Scientist: This site mixes small nonpolar patches with exposed backbone and charges of both signs. How does an antibody bury the greasy parts while satisfying the polar ones? The target is a bacterial DUF4162 domain-containing protein, possibly just one domain of it.

The target sequence is MDEADRCSRVGLMYQGQMLLQETPKNIRDLVPGDMIEIVPDDRLAAEKVLEDIPGVIEIQNYGERLHVIVDSGNQRIKKIKKSLRKNGLKIQDINITSPKMEEAFIHLIQDKIKGSSSELPGEEDKSGS

The starting antibody Fv is VH: QVQLQESGPGLVAPSQSLSITCTVSGFLLKDYMLNWVRQPPGKGLEWLGMINLYDNTYYNSALKSRLSISKDNSKSQVFLKMNSLHTDDTARYYCARQWGYYLLYWGQGTTLTVSS VL: DIVLTQSPASLSASVGETVTITCRASGNIGMRLAWYQQKQGKSPQLLVYSALILIDGVPSRFSGSGSGTQYSLKINSLQPEDFGSYYCQHEEDNIFTFGGGTKLEIK

Folding the sequences together gives this model.
């Protein structure tokens, strides 16, 4: 809680630079909303459906599962279920969960890329597949 | 594009009741959570309350007995009602659309003056 | 019931100066803190979220820091458009709380 908490700080590195140094608890708090973990039968199809759902802030792909940052887990979980099922997708598992270090790190990296994208004046065509 | 616009009576007498309307466009009201925030002249922001997707409401505990928030999704309107007005309720009233744990989209606000 | 206390309540500064505004929480709120900028006569605008992260389009001369109960917003090399009021905010269990604000005036 005092010296011990400070000794447990971790550094988050990206492309050789220290982005921040904080406790794991504080790093997880960087996620701006609630996290929903979804295990669908077709991740690519589910991701496309989720991109259109109101209140979705970010979608992270983790192998067989998706981690979705939303404004409110309790309010969105039923709407997400309904939308996925309406599009013919089966849901093997869906839960409101706490963000982990990986989700916070990915969010921070995505934010840093956006914040420093002024160093990339030629936005290359991302639709090139 | 997300837009919120507040409208209200402008001037009301003490002890009367007030209704301020937030009209939204660029999104479906039923799909988002809306908050009310006020700001007395020369003073800071004071959160008043919010209404969620399921019409559940949460209020500033100091004002809860006088506040009511409701909405009409078909008209894209959120309503703030306040009873038993005092001169201290003179303020600019904002509606805001929630983003995560924060308020990203704000209306321009509308001024309410409570005066004899 | 979290209370946010900002300091100073007001300050005067010149263009090019660096200023720091603070926000203190009555209890541990982790990193769930935002900073808003309100220019005179305008609506508030979200500037920083999660204590540290700038909203897209916010100049890099702004930086947020802190965790737990103590937070700061630093503005390096003030520009004319930076003058106005600044508010911190926390949310917990559907309840929003704002700090009292800091008015930054041009000297």
């Amino acid at each position: 809680m005092d010296e011990a908490d400070r000794c447990s700080r971790v550094g988050l590195m990206y492309q050789g630079q220290m982005l921040l140094q904080e406790t794991p608890k504080n790093i997880r708090d960087l996620v701006p909303g609630d996290m929903i973990e979804i295990v669908p039968d077709d991740r690519l199809a589910a991701e496309k459906v989720l991109e259109d759902i109101p209140g979705v802030i970010e979608i992270q792909n983790y192998g067989e599962r998706l981690h979705v940052i939303v404004d409110s887990g309790n309010q969105r979980i039923k709407k997400i279920k309904k939308s996925l099922r309406k599009n013919g997708l089966k849901i093997q598992d869906i839960n409101i969960t706490s963000p982990k270090m990986e989700e916070a790190f990915i969010h921070l990296i995505q934010d840093k890329i956006k914040g420093s994208s002024s160093e990339l004046p030629g936005e290359e065509d991302k639709s090139g597949s | 594009q997300v837009q919120l616009q507040e409208s209200g009576p402008g001037l009301v007498a003490p002890s009367q009741s007030l209704s301020i309307t937030c009209t939204v466009s660029g999104f479906l009201l039923k799909d988002y959570m809306l908050n009310w925030v006020r700001q007395p002249p020369g003073k800071g922001l004071e959160w008043l309350g919010m209404i969620n997707l399921y019409d559940n409401t949460y209020y500033n505990s100091a004002l809860k007995s006088r506040l009511s928030i409701s909405k009409d999704n078909s008209k894209s309107q959120v309503f703030l009602k306040m009873n038993s007005l005092h001169t201290d309720d003179t303020a600019r009233y904002y509606c805001a659309r929630q983003w995560g744990y924060y308020l990203l989209y704000w209306g321009q606000g509308t001024t309410l003056t409570v005066s004899s | 019931d979290i209370v946010l206390t900002q300091s100073p309540a007001s300050l005067s500064a010149s263009v090019g100066e660096t200023v720091t505004i603070t926000c203190r929480a009555s209890g541990n709120i982790g990193m769930r803190l935002a900073w808003y900028q309100q220019k005179q006569g305008k609506s508030p605008q979200l500037l920083v979220y999660s204590a540290l992260i700038l909203i897209d389009g916010v100049p890099s001369r702004f930086s947020g820091s802190g965790s737990g109960t103590q937070y700061s917003l630093k503005i390096n090399s003030l520009q004319p458009e930076d003058f106005g009021s600044y508010y911190c905010q926390h949310e917990e269990d559907n309840i929003f709380t704002f700090g009292g604000g800091t008015k930054l005036e041009i000297k």

Colleague: All structures and effects on binding here are computed, not measured. Numbering is sequential along each chain. Antibody residues are marked heavy or light, and the others belong to the target. Each mutant is compared with the parent sequence, the best design up to that point.

Scientist: Take light I53L in CDR-L2. The isoleucine rests against the target's L30 and D111.

Colleague: No real change in affinity is expected, so the parent sequence stays. Leucine only grazes L30, H107 and L108. Moving a methyl branch apparently offers little by itself.

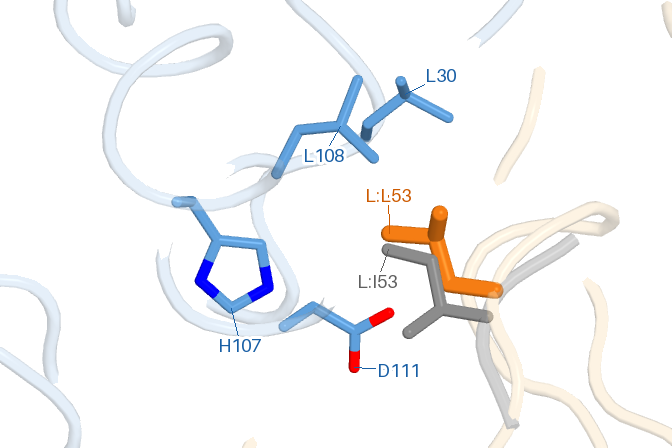
Light I53L near target L30, H107, L108 and D111, with the old side chain gray, the new one orange and the target's residues blue. Each close-up shows one of several predicted models, with close polar atoms joined by dashes; only those that persist from model to model count as bonds in the text.

Scientist: What about heavy N52L in CDR-H2, where asparagine lies against Q75 on a target helix?

Colleague: Predicted affinity stays about level. Leucine still touches Q75, though heavy M33 loses its contact there, heavy Y54 loses its hydrogen bond to that backbone, and light I53 leaves D111. A nonpolar group seems tolerated without being useful, and asparagine is kept.

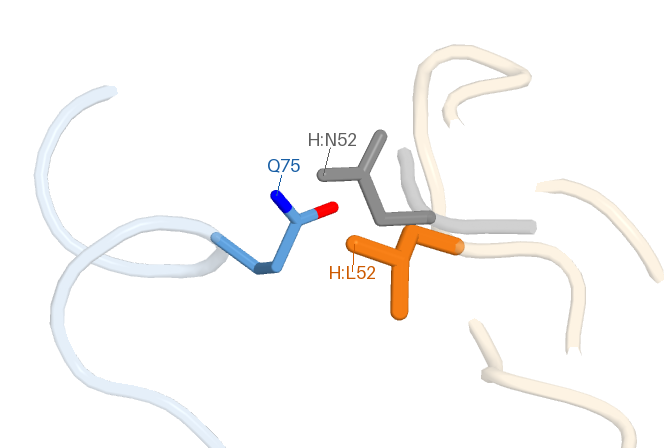
Heavy N52L beside target Q75.

Scientist: Next door is heavy L53N. The leucine packs against Q75, R76 and K79 and has a backbone hydrogen bond to Q75.

Colleague: That is expected to reduce affinity, and it is dropped. Asparagine merely brushes Q75 and R76, the hydrogen bond disappears, and heavy M33 comes off Q75. Those long polar target side chains have hydrocarbon stems, which leucine probably covers better than a small amide can.

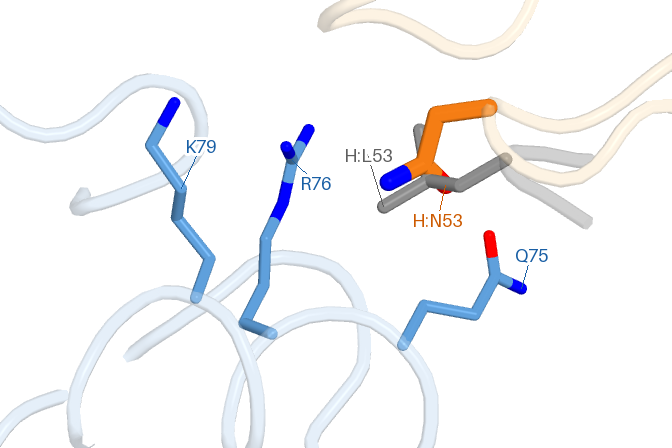
Heavy L53N with target Q75, R76 and K79.

Scientist: Now heavy Q98L, light M31L and light I53L together. Heavy Q98 in CDR-H3 has no steady target contact. Light M31 in CDR-L1 touches N26 and D29, with a backbone hydrogen bond to D29, and light I53 meets L30 and D111.

Colleague: The trio is expected to enhance affinity and becomes the parent sequence. Light L31 keeps the methionine's contacts and adds L30, while light L53 settles on L30 and L108. Light L52 loses L30, and heavy L98 still has no lasting partner. Better nonpolar packing around the target's L30 is a plausible cause, but no single mutation can take the credit, and light I53L alone was neutral.

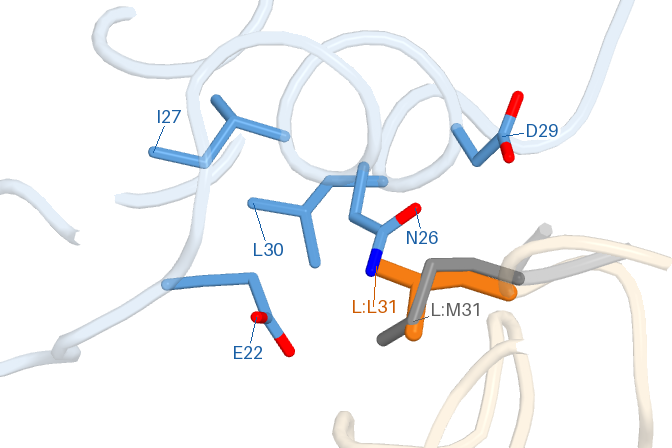
Light M31L with target E22, N26, I27, D29 and L30.

Scientist: What does heavy N52D do? The asparagine's partner is still Q75.

Colleague: It is expected to enhance affinity, so it joins the parent sequence. Aspartate keeps the packing and adds a hydrogen bond to Q75. A carboxylate is a good acceptor for a glutamine amide, which could explain why it helps where leucine made no difference.

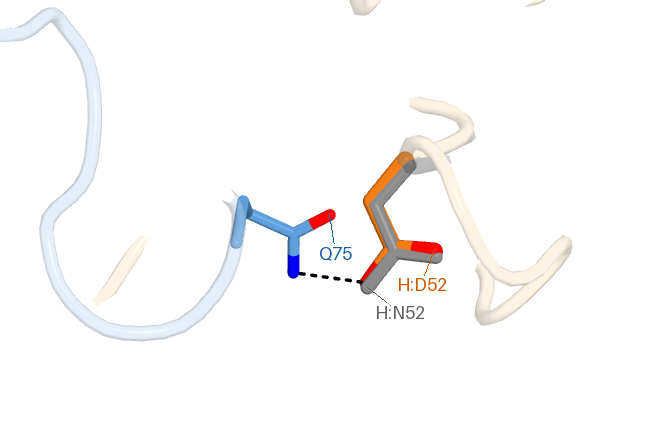
Heavy N52D beside target Q75.

Scientist: And light L54P in CDR-L2? That leucine only skims D111.

Colleague: The mutant is predicted to bind about as well and is not adopted. Proline skims D111 too. This position seems too peripheral for the stiffer backbone to matter much.

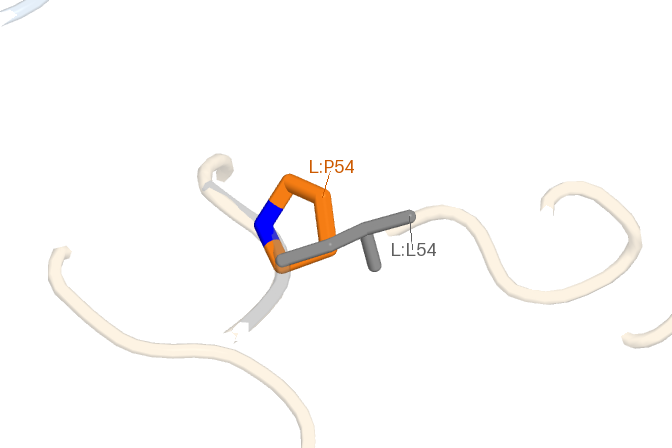
Light L54P, with no target residue near enough to be drawn.

Scientist: Light E91K reverses a charge in CDR-L3, at a glutamate with no steady target contact.

Colleague: Enhanced affinity is expected, and the mutation is carried forward. Lysine has no steady contact either, but light R32 now lies against the target's D29 and forms a salt bridge with it. Perhaps removing the glutamate frees that arginine, or suits the acidic target surface more generally. Either way, the effect looks indirect.

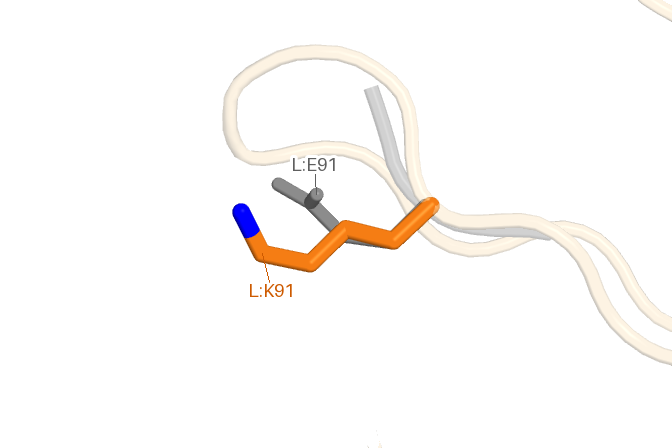
Light E91K, with no target residue within drawing range.

Scientist: Consider heavy L53S, heavy Y54F and light R32Y. Heavy L53 covers Q75, R76 and K79, heavy Y54 touches Q75 and hydrogen bonds to its backbone, and light R32 pairs with D29.

Colleague: This combination is expected to reduce affinity sharply, and the parent sequence stands. The antibody shifts on the target. Serine hydrogen bonds to Q75 but loses the leucine's packing, phenylalanine touches Q75 without a hydroxyl to bond with, and tyrosine meets D29 without a salt bridge. The lost leucine is a suspect, given the asparagine result, but the three effects cannot be separated.

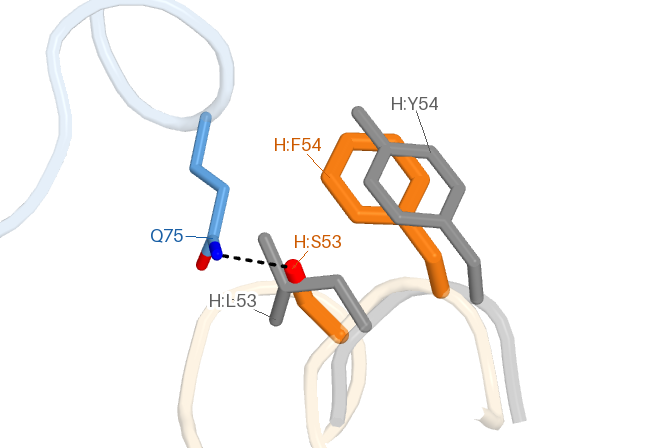
Heavy L53S and Y54F near target Q75, with the old binder laid onto the new pose.

Scientist: What about heavy L53K alone, replacing the leucine that spans Q75, R76 and K79?

Colleague: A large reduction in affinity is expected, so leucine stays. The mutant has no reliable predicted placement, leaving no new contacts to describe. A positive charge beside R76 and K79 would probably be repelled, besides giving up the leucine's fit.

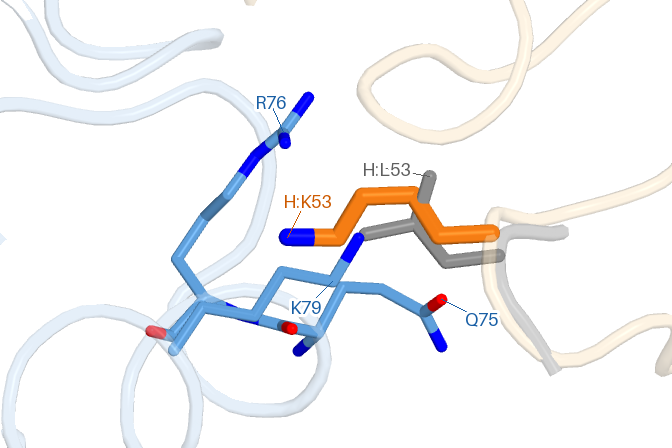
Heavy L53K laid onto the parent sequence's pose, with target Q75, R76 and K79.

Scientist: Take heavy R97D, light L31E and light R32Y. Heavy R97 in CDR-H3 grazes G122. Light L31 now contacts E22, N26, D29 and L30, with its backbone bond to D29, and light R32 has the D29 salt bridge.

Colleague: Together they are expected to reduce affinity greatly, and none is kept. Again, no binding arrangement can be trusted. Putting glutamate near the target's E22 and D29 while removing the neighboring arginine could create repulsion. Heavy R97D might also disturb its own loop, so the blame is uncertain.

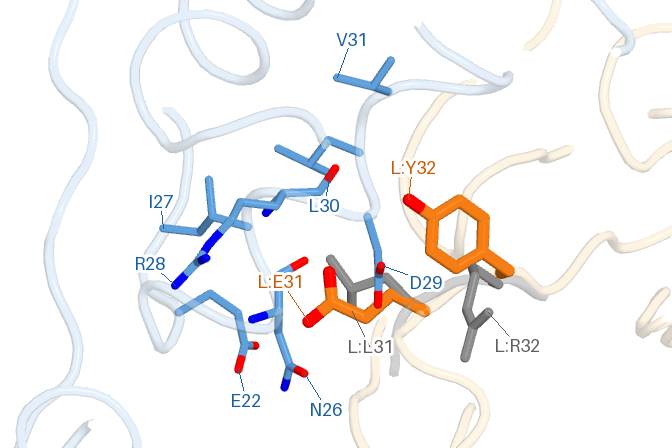
Light L31E and R32Y laid onto the parent sequence's pose, with target E22, N26, D29, L30 and their neighbors.

Scientist: How about heavy Y54D? The tyrosine in CDR-H2 leans on Q75 and hydrogen bonds to its backbone.

Colleague: Affinity is expected to be essentially unchanged, and the parent sequence is retained. Aspartate hardly reaches Q75, and the hydrogen bond is gone. The tyrosine's contacts may be worth less than they look.

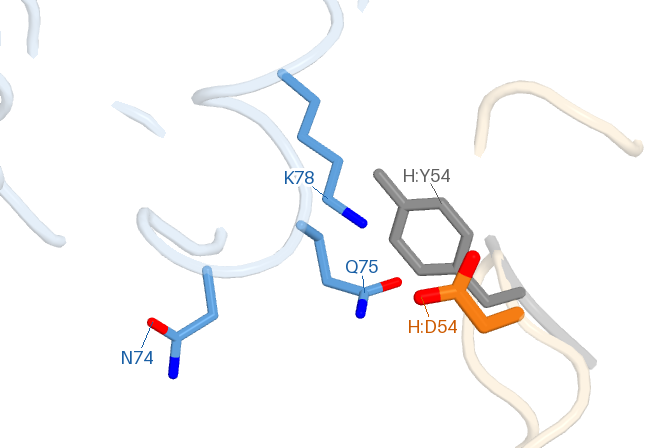
Heavy Y54D with target N74, Q75 and K78.

Scientist: And heavy Y54H, putting a smaller ring in place of that tyrosine on Q75?

Colleague: It makes no appreciable difference to predicted affinity and is not taken up. Histidine has only a glancing contact with Q75, so keeping an aromatic ring seems to offer no advantage over aspartate.

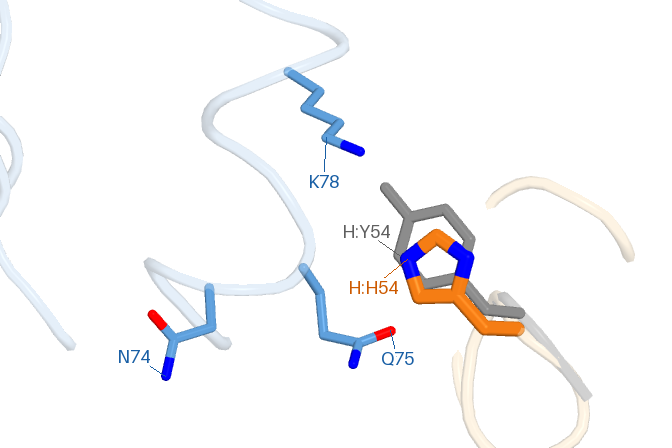
Heavy Y54H with target N74, Q75 and K78.

Scientist: Light R32K swaps the CDR-L1 arginine that packs and forms a salt bridge with D29.

Colleague: Similar affinity is expected, so arginine remains. Lysine touches D29 without the salt bridge. Elsewhere, light D56 gains one with K114, and heavy M33 loses contact with S72. These changes may offset each other, or a positive charge near D29 may be enough. That cautions against attributing the light E91K gain to the salt bridge alone.

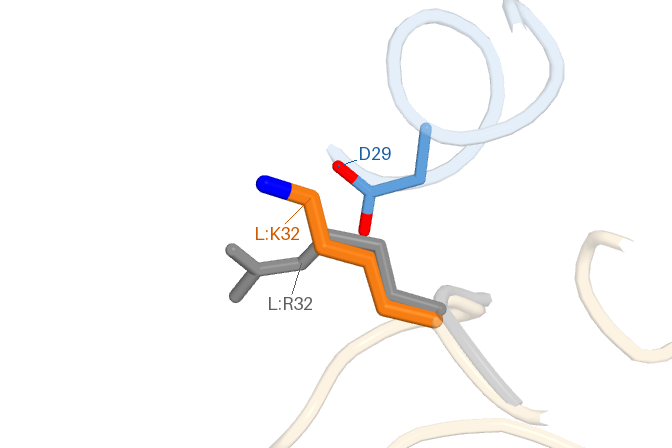
Light R32K beside target D29.

Scientist: What of heavy Y101H in CDR-H3? The tyrosine lies along P32, G33 and D34. Its backbone bonds to that of P32, and it also hydrogen bonds to the G33 and D34 backbone and the D34 side chain.

Colleague: Predicted affinity holds steady, and tyrosine is kept. Histidine preserves the P32 backbone bond, packing against P32 and G33, and both bonds to D34. It gives up the G33 bond and packing against D34. A smaller polar ring apparently does most of the same job.

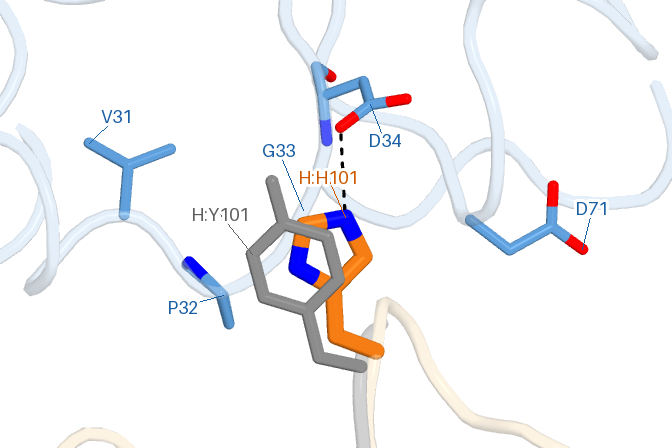
Heavy Y101H with target V31, P32, G33, D34 and D71.

Scientist: Now heavy L53I, light L31F and light D56E. Heavy L53 spans Q75, R76 and K79, and light L31 covers E22, N26, D29 and L30. Light D56 in CDR-L2 hydrogen bonds to S118 and touches E119 and L120.

Colleague: This mutant is expected to reduce affinity and is set aside. Isoleucine keeps its packing and backbone bond with Q75 but loses R76 and K79. Phenylalanine retains the packing but not the backbone bond to D29, while glutamate leaves its predecessor's partners and just brushes K114. Light R32 also loses packing on D29, and light S50 its bond to that backbone. Shape probably matters even when chemical character is conserved, though no mutation is isolated here.

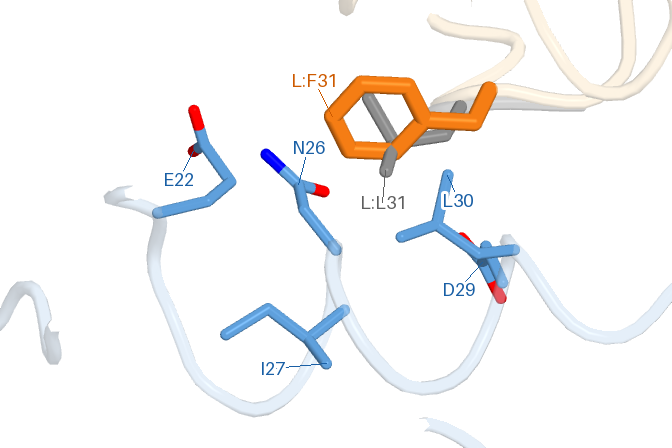
Light L31F with target E22, N26, I27, D29 and L30.

Scientist: And heavy Y54S, trading the tyrosine that packs and bonds with Q75 for a small hydroxyl side chain?

Colleague: No meaningful shift in affinity is expected, and the parent sequence stays. Serine scarcely contacts Q75. Like aspartate and histidine, it suggests that this position contributes little.

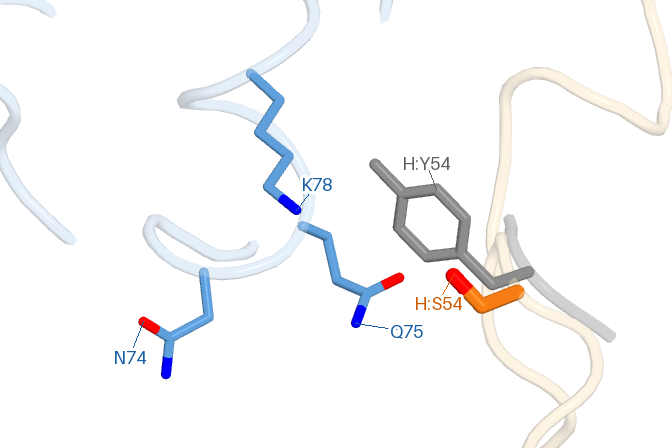
Heavy Y54S with target N74, Q75 and K78.

Scientist: Which design comes out best overall?

Colleague: The one carrying heavy N52D and Q98L with light M31L, I53L and E91K. Its modelled interface is confident, and it is expected to bind far more strongly than the starting antibody.

Its sequence is VH: QVQLQESGPGLVAPSQSLSITCTVSGFLLKDYMLNWVRQPPGKGLEWLGMIDLYDNTYYNSALKSRLSISKDNSKSQVFLKMNSLHTDDTARYYCARLWGYYLLYWGQGTTLTVSS VL: DIVLTQSPASLSASVGETVTITCRASGNIGLRLAWYQQKQGKSPQLLVYSALLLIDGVPSRFSGSGSGTQYSLKINSLQPEDFGSYYCQHKEDNIFTFGGGTKLEIK

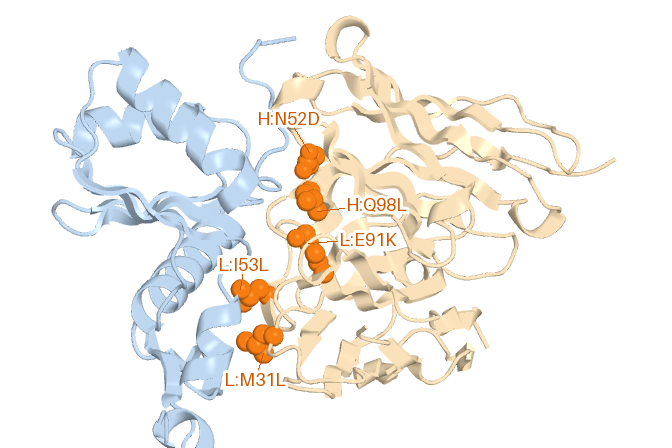
The final complex, with the target pale blue, the binder pale orange and side chains that differ from the start as orange spheres.

Scientist: So what does this target want from a binder?

Colleague: At the helix bearing Q75, R76 and K79, the predictions favor leucine at heavy 53 and a hydrogen-bonding aspartate at heavy 52, while heavy 54 is permissive. Along the target's P32 to D34, they favor a ring that can hydrogen bond at heavy 101. Heavy W99, heavy Y102 and light Y49 also cover P32, though their importance is untested.

Around the target's D29 and L30, the favored design has leucines at light 31 and 53, supported only as a group with heavy L98. It also has a positive side chain at light 32 and lysine in place of glutamate at light 91. The predictions argue most directly against a small polar or positively charged residue at heavy 53. Less certainly, since the evidence comes from combined mutations, they disfavor an acidic or bulky aromatic residue at light 31 and losing the charge at light 32.